Designing a minibinder for a glyoxalase-like protein from Actinomycetes

How does a small protein grip a surface made mostly of loop? This site on a glyoxalase-like domain-containing protein from Actinomycetes mixes charged side chains, small polar residues and proline rings. A 70-residue minibinder has to make up for the water it displaces from the polar groups while fitting closely against the nonpolar ones.

The target sequence is: MGKLQCVVLDCPDVMELARFYQVLLGGEVNRPDPRWSTGRGWATLHTETGVLCFQRAKDYQAPQWPDPAYPQQFHLDIEVPDLAEARERVEAMGGTLLRKAGWLVMADPAGHPFCLLRS

The starting binder is: GKRLQLSDDEWVEVEEYPDYILVYVYRKDEKGETPILFIDDDDEVEDVKNMSDEELKAFIKEYLREVLGQ

Co-folded model of the target and the binder:
């Protein structure tokens, strides 16, 4: 059978998005690894729980959650110890709040919706 | 491919392909995995193919700084 090697997010700027998720998840951006090259069109983030990859997409068109004409199909749920602190750091790195409930729905700088949940 | 000496302790090997360029980054006595840069922007690929060795060294040093923090 297979193993999940990584999750790949399309974006217009791979280094921006890799550094964004590094703030939330920690880890190493562009760690040398024979499985991947890196550059202005491809970046990696090795975290404790897995590898996120970022791929520059030509003619990138962001999701516009919750508009069904511009849907998301997948999203990340990220546990944090403090929602207010995490929100502040996310917003400082170019993320935005989309919805506040008992958890936060945020957009990353490429417009991907994701959730922050208190651990 | 072409070898370019970047400093006393660092050199690269450059492999050109029609639509992209790979740059293997070597450091003296480095034991970890070899970083591989992937240059895939159409304009940059064309530019690299037309650069002198000195222009290419400068380009790769900036690319390394941006991508690998060097």
């Amino acid at each position: 059978m297979g193993k999940l090697q990584c999750v790949v997010l399309d974006c217009p700027d791979v280094m921006e998005l890799a550094r964004f998720y590094q703030v939330l998840l920690g880890g190493e951006v562009n760690r040398p690894d024979p499985r991947w090259s890196t550059g202005r069109g491809w970046a990696t983030l090795h975290t404790e729980t897995g590898v996120l990859c970022f791929q520059r997409a030509k003619d990138y068109q962001a999701p516009q959650w919750p508009d069904p004409a511009y849907p998301q199909q997948f999203h990340l749920d990220i546990e944090v110890p403090d929602l207010a602190e995490a929100r502040e750091r996310v917003e400082a790195m170019g993320g935005t709040l989309l919805r506040k409930a008992g958890w936060l729905v945020m957009a990353d700088p490429a417009g991907h919706p994701f959730c922050l949940l208190r651990s | 491919g072409k070898r370019l000496q970047l400093s006393d302790d660092e050199w690269v090997e450059v492999e050109e392909y029609p639509d992209y360029i790979l740059v293997y980054v070597y450091r003296k006595d480095e034991k970890g995995e070899t970083p591989i840069l992937f240059i895939d922007d159409d304009d940059e690929v064309e530019d690299v193919k037309n650069m002198s060795d000195e222009e290419l060294k400068a380009f790769i040093k900036e690319y390394l700084r941006e991508v690998l923090g060097q």

At the outset, the binder's fourth strand runs along the target loop, with binder I36 and F38 making backbone hydrogen bonds to target T38. Binder E44 and E66 form salt bridges with target R40, and binder D40 forms one with target R56.

All structures and binding outcomes here are predicted by computation, and none is measured. Every swap is in the binder, and each mutant is made from, and compared with, the best design so far.

Mutant 1. If we swap in D41->L and E66->Y, does the binder hold the target any differently? Prediction: yes, it loses hold. Binder E66, on the second helix, lies against target R40 and pairs with its charge, while loop residue D41 only grazes target R56. The mutant has no reliable docking arrangement. Losing the salt bridge is a plausible cause, but two acids disappear together and neither can be singled out.

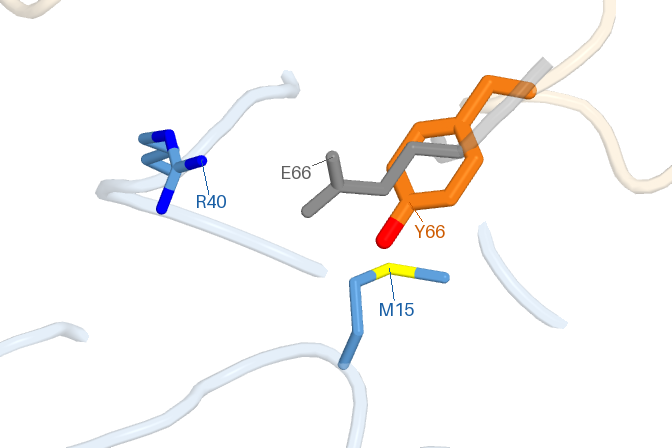
E66->Y near target M15 and R40, with the old side chain gray, the new one orange and target residues blue. Each close-up shows one of several predicted models, with close polar atoms joined by dashes; only those that persist from model to model count as bonds in the text.

Mutant 2. Is there any binding benefit from F38->K? Prediction: none, it is a liability. Binder F38 meets target T38 through a backbone hydrogen bond, which lysine could also make, yet the mutant cannot be placed with confidence. The contacts do not explain this; perhaps the ring supports the strand in this design.

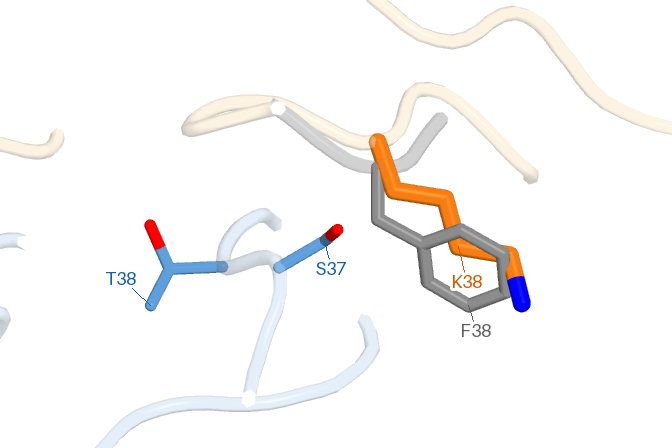
F38->K beside target S37 and T38.

Mutant 3. Do F59->L and Y63->Q give better predicted affinity than the best design so far? Prediction: no, poorer affinity. Binder Y63 rests on target G39 and R40 and hydrogen-bonds to the R40 backbone, whereas F59 hardly reaches R40. With both rings gone from the second helix, the binding mode becomes uncertain. An aromatic face may suit this patch, though the loss could also lie in the binder's own packing.

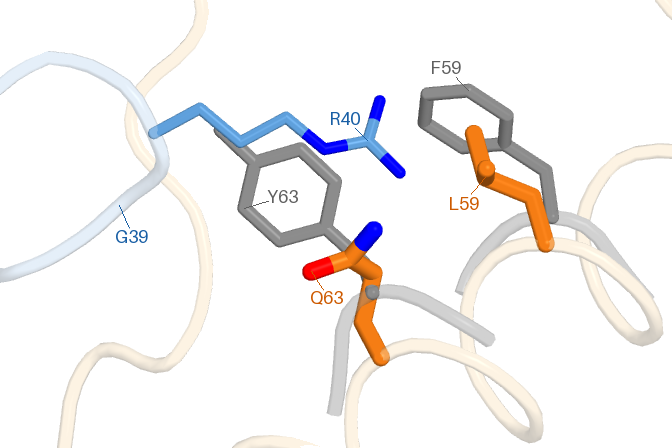
Y63->Q and F59->L near target G39 and R40, overlaid on the earlier design's pose.

Mutant 4. What impact do P35->A and L37->I have on modelled binding strength? Prediction: it increases. Binder A35 touches target P32 as the proline did, and I37, like the leucine, makes only glancing contact. Binder I36 gains packing on target P34, while binder E33 and E44 lose theirs on target P32 and R40. Alanine restores a backbone NH and isoleucine favors strands, so together they may steady the fourth strand. Both swaps are carried forward.

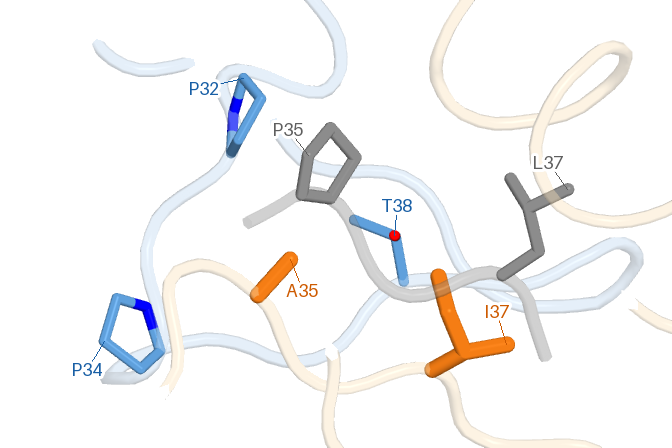
P35->A and L37->I with target P32, P34 and T38.

Mutant 5. Does I36->M hurt binding? Prediction: no, it is essentially unchanged. Methionine keeps the contact with target S37 and the backbone bond to T38, but gives up target P34. Another sizeable nonpolar side chain seems acceptable here, although with nothing gained, I36 stays.

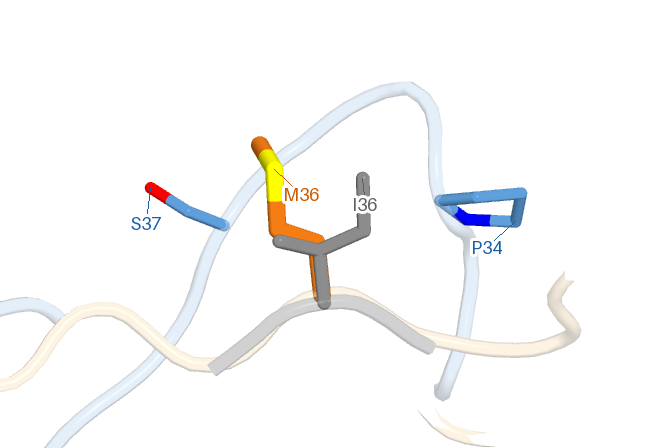
I36->M beside target P34 and S37.

Mutant 6. What happens when the binder carries F38->K and V67->A? Prediction: binding probably deteriorates sharply. Binder V67, at the end of the second helix, covers target T38, G39 and R40, and its backbone bonds to target N30. Alanine offers less surface for that job, and no dependable pose emerges. Since F38->K was unfavorable alone, the alanine's share is unclear.

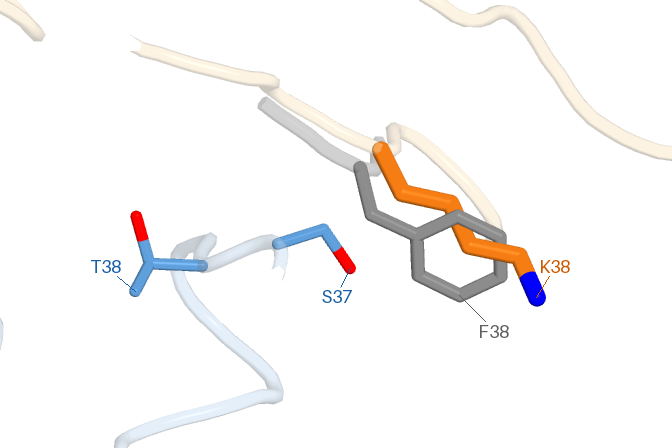
F38->K near target S37 and T38, overlaid on the earlier design's pose.

Mutant 7. With T34->Y and I37->N swapped in, does the binder's grip change? Prediction: yes, it loses much of its hold. Binder T34 only brushes target P32, D33 and P34, and I37 brushes T38, so little direct contact is at stake. Even so, the mutant finds no convincing placement. Both original residues are beta-branched, and replacing them may unsettle the strand that presents its backbone to the target.

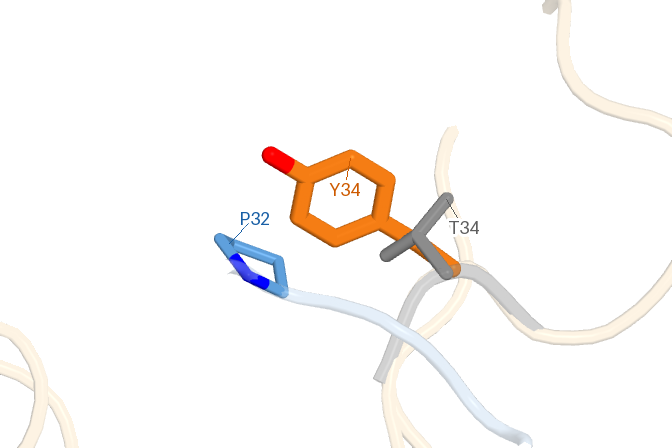
T34->Y near target P32, overlaid on the earlier design's pose.

Mutant 8. Does V67->Y bring any binding benefit? Prediction: yes, it does. The tyrosine keeps the valine's contacts with target G39 and R40 and its backbone bond to N30. It also reaches target M15, hydrogen-bonds to R40 and adds a backbone bond to T38. Binder Y63 lets go of target G39 and R40, but binder D41 now touches R40, L68 settles on P32, and G69 pairs with the N30 backbone. A ring probably suits the flat surface offered by glycine and arginine, and it seems to anchor the binder's tail. Y67 is carried forward.

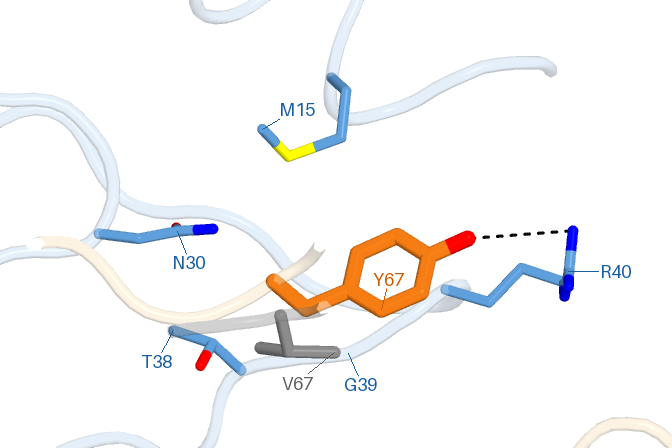
V67->Y among target M15, N30, T38, G39 and R40.

Mutant 9. Do I36->A and L68->V improve predicted affinity over the best design so far? Prediction: no, it is poorer. Binder V68 still touches target P32, and A36 keeps S37 and T38 but no longer reaches P34. Binder F38 and Y63 pick up target S37 and G39, respectively, while a backbone bond between binder T34 and target D33 is lost. Smaller side chains may cover the two prolines less well.

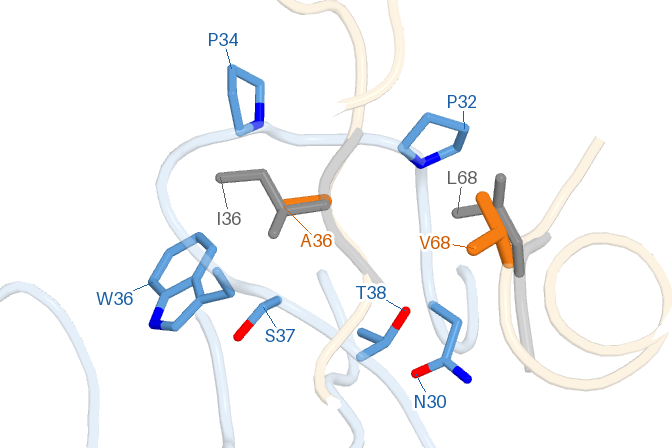
I36->A and L68->V with target N30, P32, P34, W36, S37 and T38.

Mutant 10. How do I36->A and D41->E affect modelled binding strength? Prediction: it decreases greatly. Binder I36 sits against target P34 and S37, and D41 against target R40, but the mutant has no trustworthy pose. Glutamate preserves the charge, so its extra length may fit the binder's loop badly and add to the cost of trimming I36.

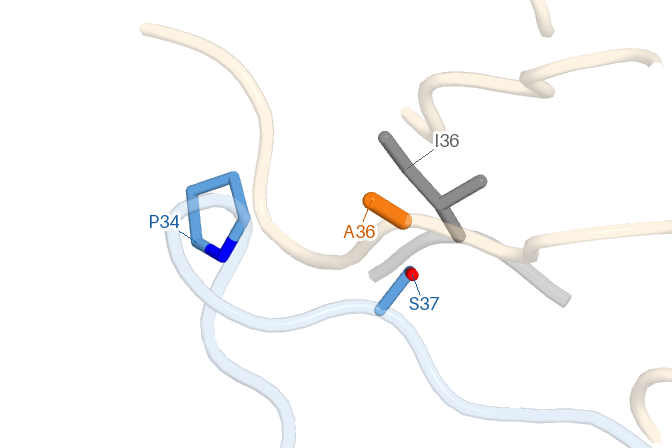
I36->A beside target P34 and S37.

Mutant 11. Do I36->A and G69->H hurt binding? Prediction: yes, they do. In the binder's tail, H69 keeps the backbone bond to target N30 and adds packing and a hydrogen bond with target E28. A36 again falls short of target P34. The new contacts look useful, but they apparently fail to offset the shortened side chain.

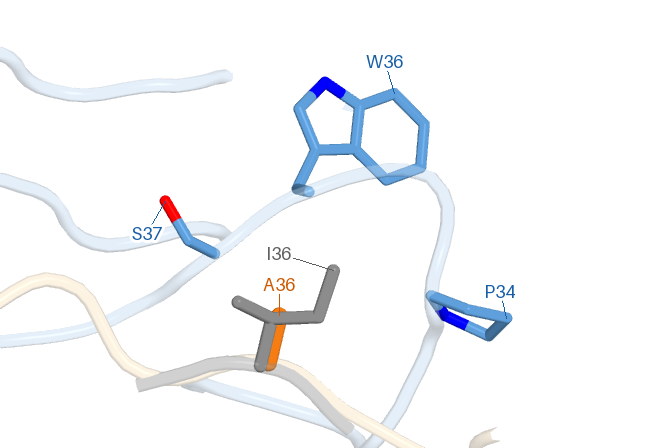
I36->A near target P34, W36 and S37.

Mutant 12. What becomes of binding with A35->G and D42->H? Prediction: it probably deteriorates. Glycine removes the methyl group that touched target P32, and the bond from binder T34 to target D33 goes too. Position 42, on the first helix, passes from a faint contact with target K58 to nothing persistent. A more flexible strand is a reasonable explanation, though the histidine may contribute.

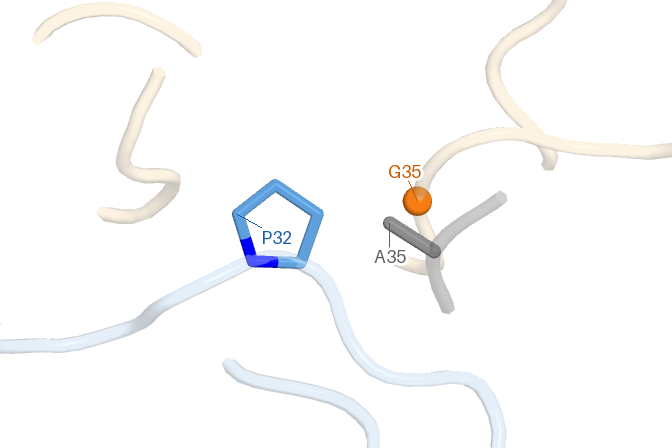
A35->G beside target P32.

Mutant 13. If we swap in I36->A alone, does the binder hold on any differently? Prediction: yes, it loses hold. The backbone bond to target T38 survives and binder F38 gains contact with S37, but the P34 packing and the T34 bond to target D33 vanish. Methionine also missed P34 without a penalty, so that contact is unlikely to be the whole story. Position 36 more probably needs enough bulk to keep the strand seated.

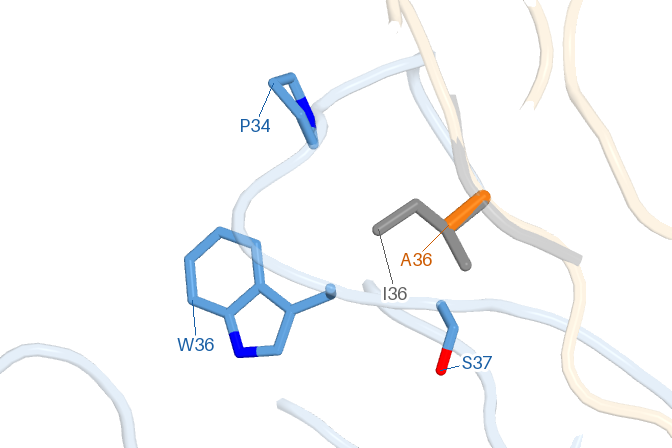
I36->A with target P34, W36 and S37.

Mutant 14. Is there any binding benefit from K31->E together with F38->K? Prediction: yes, there is a benefit. Loop position 31 has no lasting target contact before or after, K38 keeps the backbone bond to target T38, and binder E44 regains packing on target R40. These contacts hardly explain why a previously unfavorable lysine now works. The glutamate may balance its charge, or the ring now at position 67 may make F38 dispensable. Both swaps are carried forward.

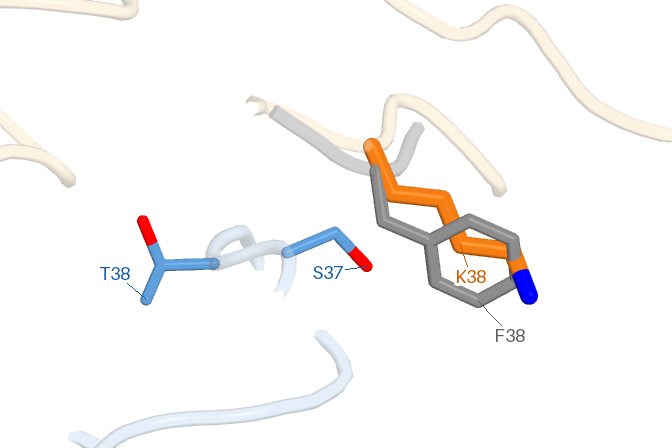
F38->K next to target S37 and T38.

Mutant 15. Does L68->Q give better predicted affinity than the best design so far? Prediction: no, far poorer affinity. Glutamine still lies against target P32, just as leucine did, so the list of contacts does not account for the drop. Chemistry may: a proline ring offers a nonpolar surface and no hydrogen-bond partner for an amide drawn out of water.

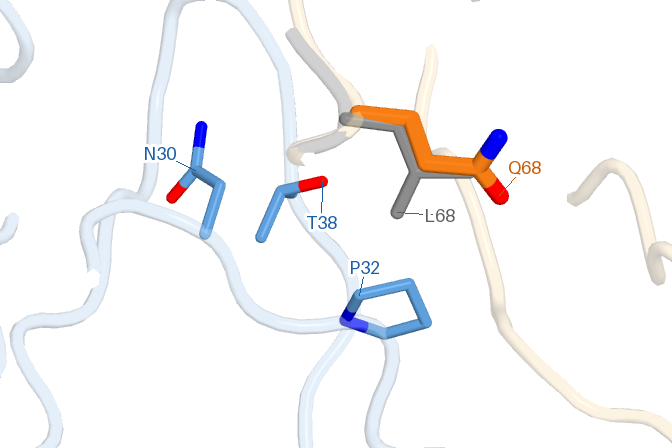
L68->Q near target N30, P32 and T38.

Mutant 16. What is the impact of I36->M and E66->L on modelled binding strength? Prediction: it decreases greatly. M36 again gives up target P34, and position 66 now only skims target M15 with either side chain. Two hydrogen bonds are lost, from binder T34 to target D33 and from binder Y67 to target R40. Methionine was harmless in an earlier design, which casts suspicion on removing an acid from this arginine-rich neighborhood, without proving it.

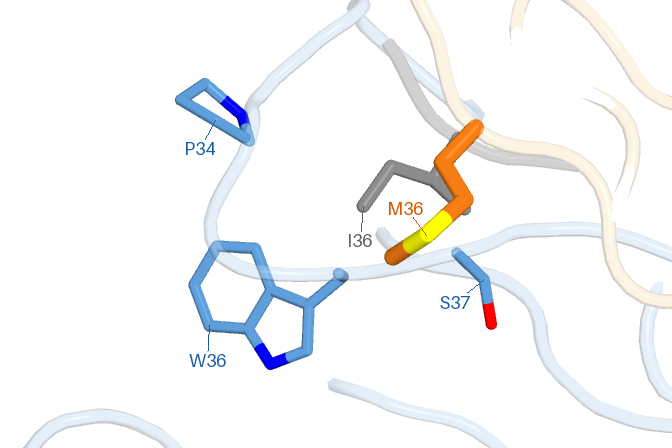
I36->M near target P34, W36 and S37.

Mutant 17. Do A35->G and E44->A hurt binding? Prediction: yes, badly. The pair removes the methyl group on target P32 and the first helix's salt bridge to target R40, and no credible pose remains. Weakening two separate footholds may be too much, although their individual costs cannot be separated.

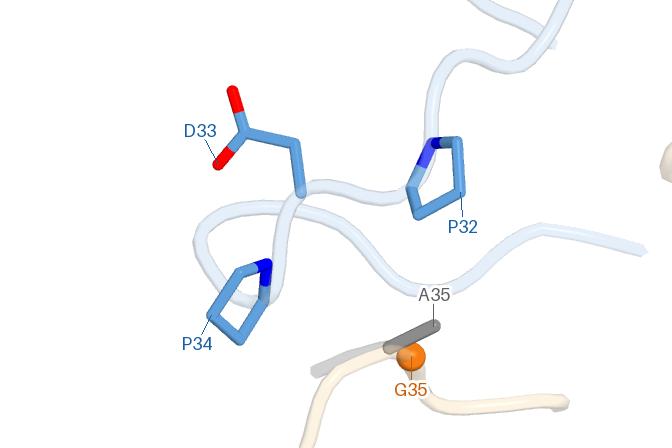
A35->G near target P32, D33 and P34, overlaid on the earlier design's pose.

Mutant 18. What happens to binding when the binder carries Y67->F and G69->Q? Prediction: it probably improves. F67 loses the hydrogen bond to target R40 but keeps the packing on M15, G39 and R40 and both backbone bonds, suggesting that the ring matters more than the hydroxyl. Q69 retains the backbone pairing with target N30, hydrogen-bonds to E28, and lies against E28 and R31. That added reach may help, though neither swap is tested alone. Both are carried forward.

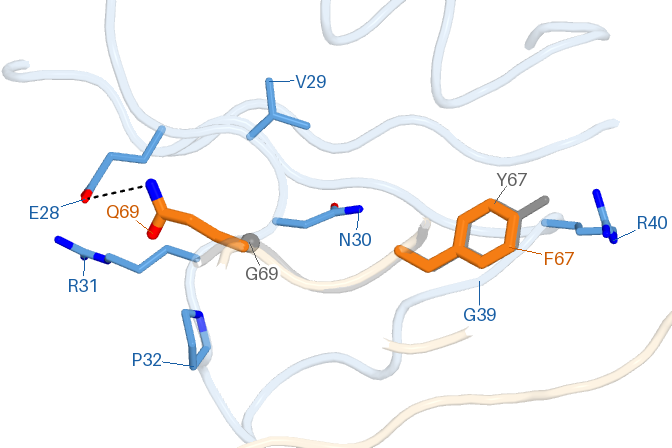
Y67->F and G69->Q with target E28, V29, N30, R31, P32, G39 and R40.

Mutant 19. If we swap in F67->V and Q69->G, does the binder hold the target any differently? Prediction: yes, it loses much of its hold. The ring against target M15, G39 and R40 goes, as does the side chain against E28 and R31, and the pose becomes uncertain. The starting binder docked with valine and glycine here, but it also had F38. Every mutant combining K38 with a small residue at 67 fares poorly, which suggests that the lysine depends on that ring.

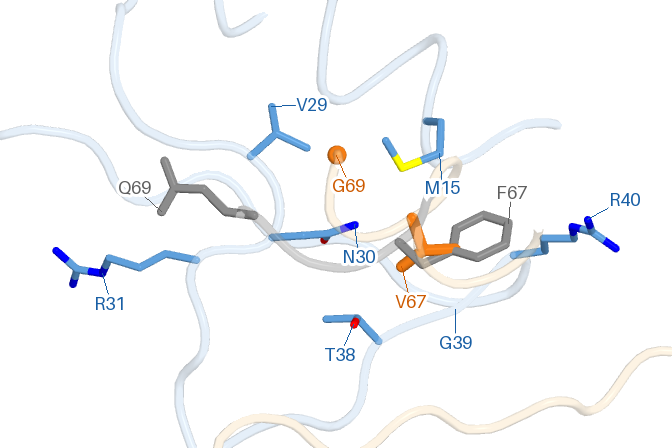
F67->V and Q69->G with target M15, V29, N30, R31, T38, G39 and R40.

The best design overall is mutant 18, which carries K31->E, P35->A, L37->I, F38->K, V67->F and G69->Q. It is predicted to bind far better than the start, with a confidently modelled interface.

Its sequence is: GKRLQLSDDEWVEVEEYPDYILVYVYRKDEEGETAIIKIDDDDEVEDVKNMSDEELKAFIKEYLREFLQQ

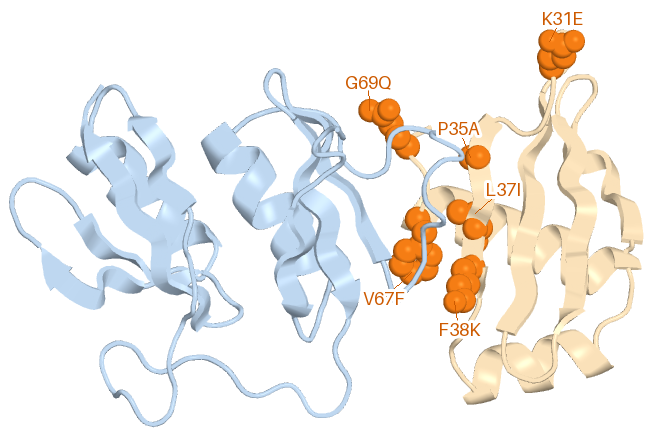
The final complex, with the target pale blue, the binder pale orange and side chains that differ from the start as orange spheres.

So what does this target want? The predictions favor a binder strand that pairs with its loop through the backbone, from binder T34 to target D33 and from binder 36 and 38 to target T38. Along that strand they favor alanine at 35 against target P32 and a substantial nonpolar residue, isoleucine or methionine, at 36. Lysine at 38 is favored only in designs that also have E31 and an aromatic residue at 67.

The predictions also favor a second anchor at the binder's end: an aromatic ring at 67 against target M15, G39 and R40, leucine at 68 on P32, and glutamine at 69 reaching E28 and R31 while its backbone pairs with N30. Binder acids D40 and E44 complete the interface with salt bridges to target R56 and R40.

The clearest things to avoid are alanine at 36 and glutamine at 68, each predicted to weaken binding by itself. On the less direct evidence of paired swaps, the predictions also disfavor glycine at 35, replacing the beta-branched residues at 34 and 37, shrinking position 67, and changing the acids at 41, 44 and 66.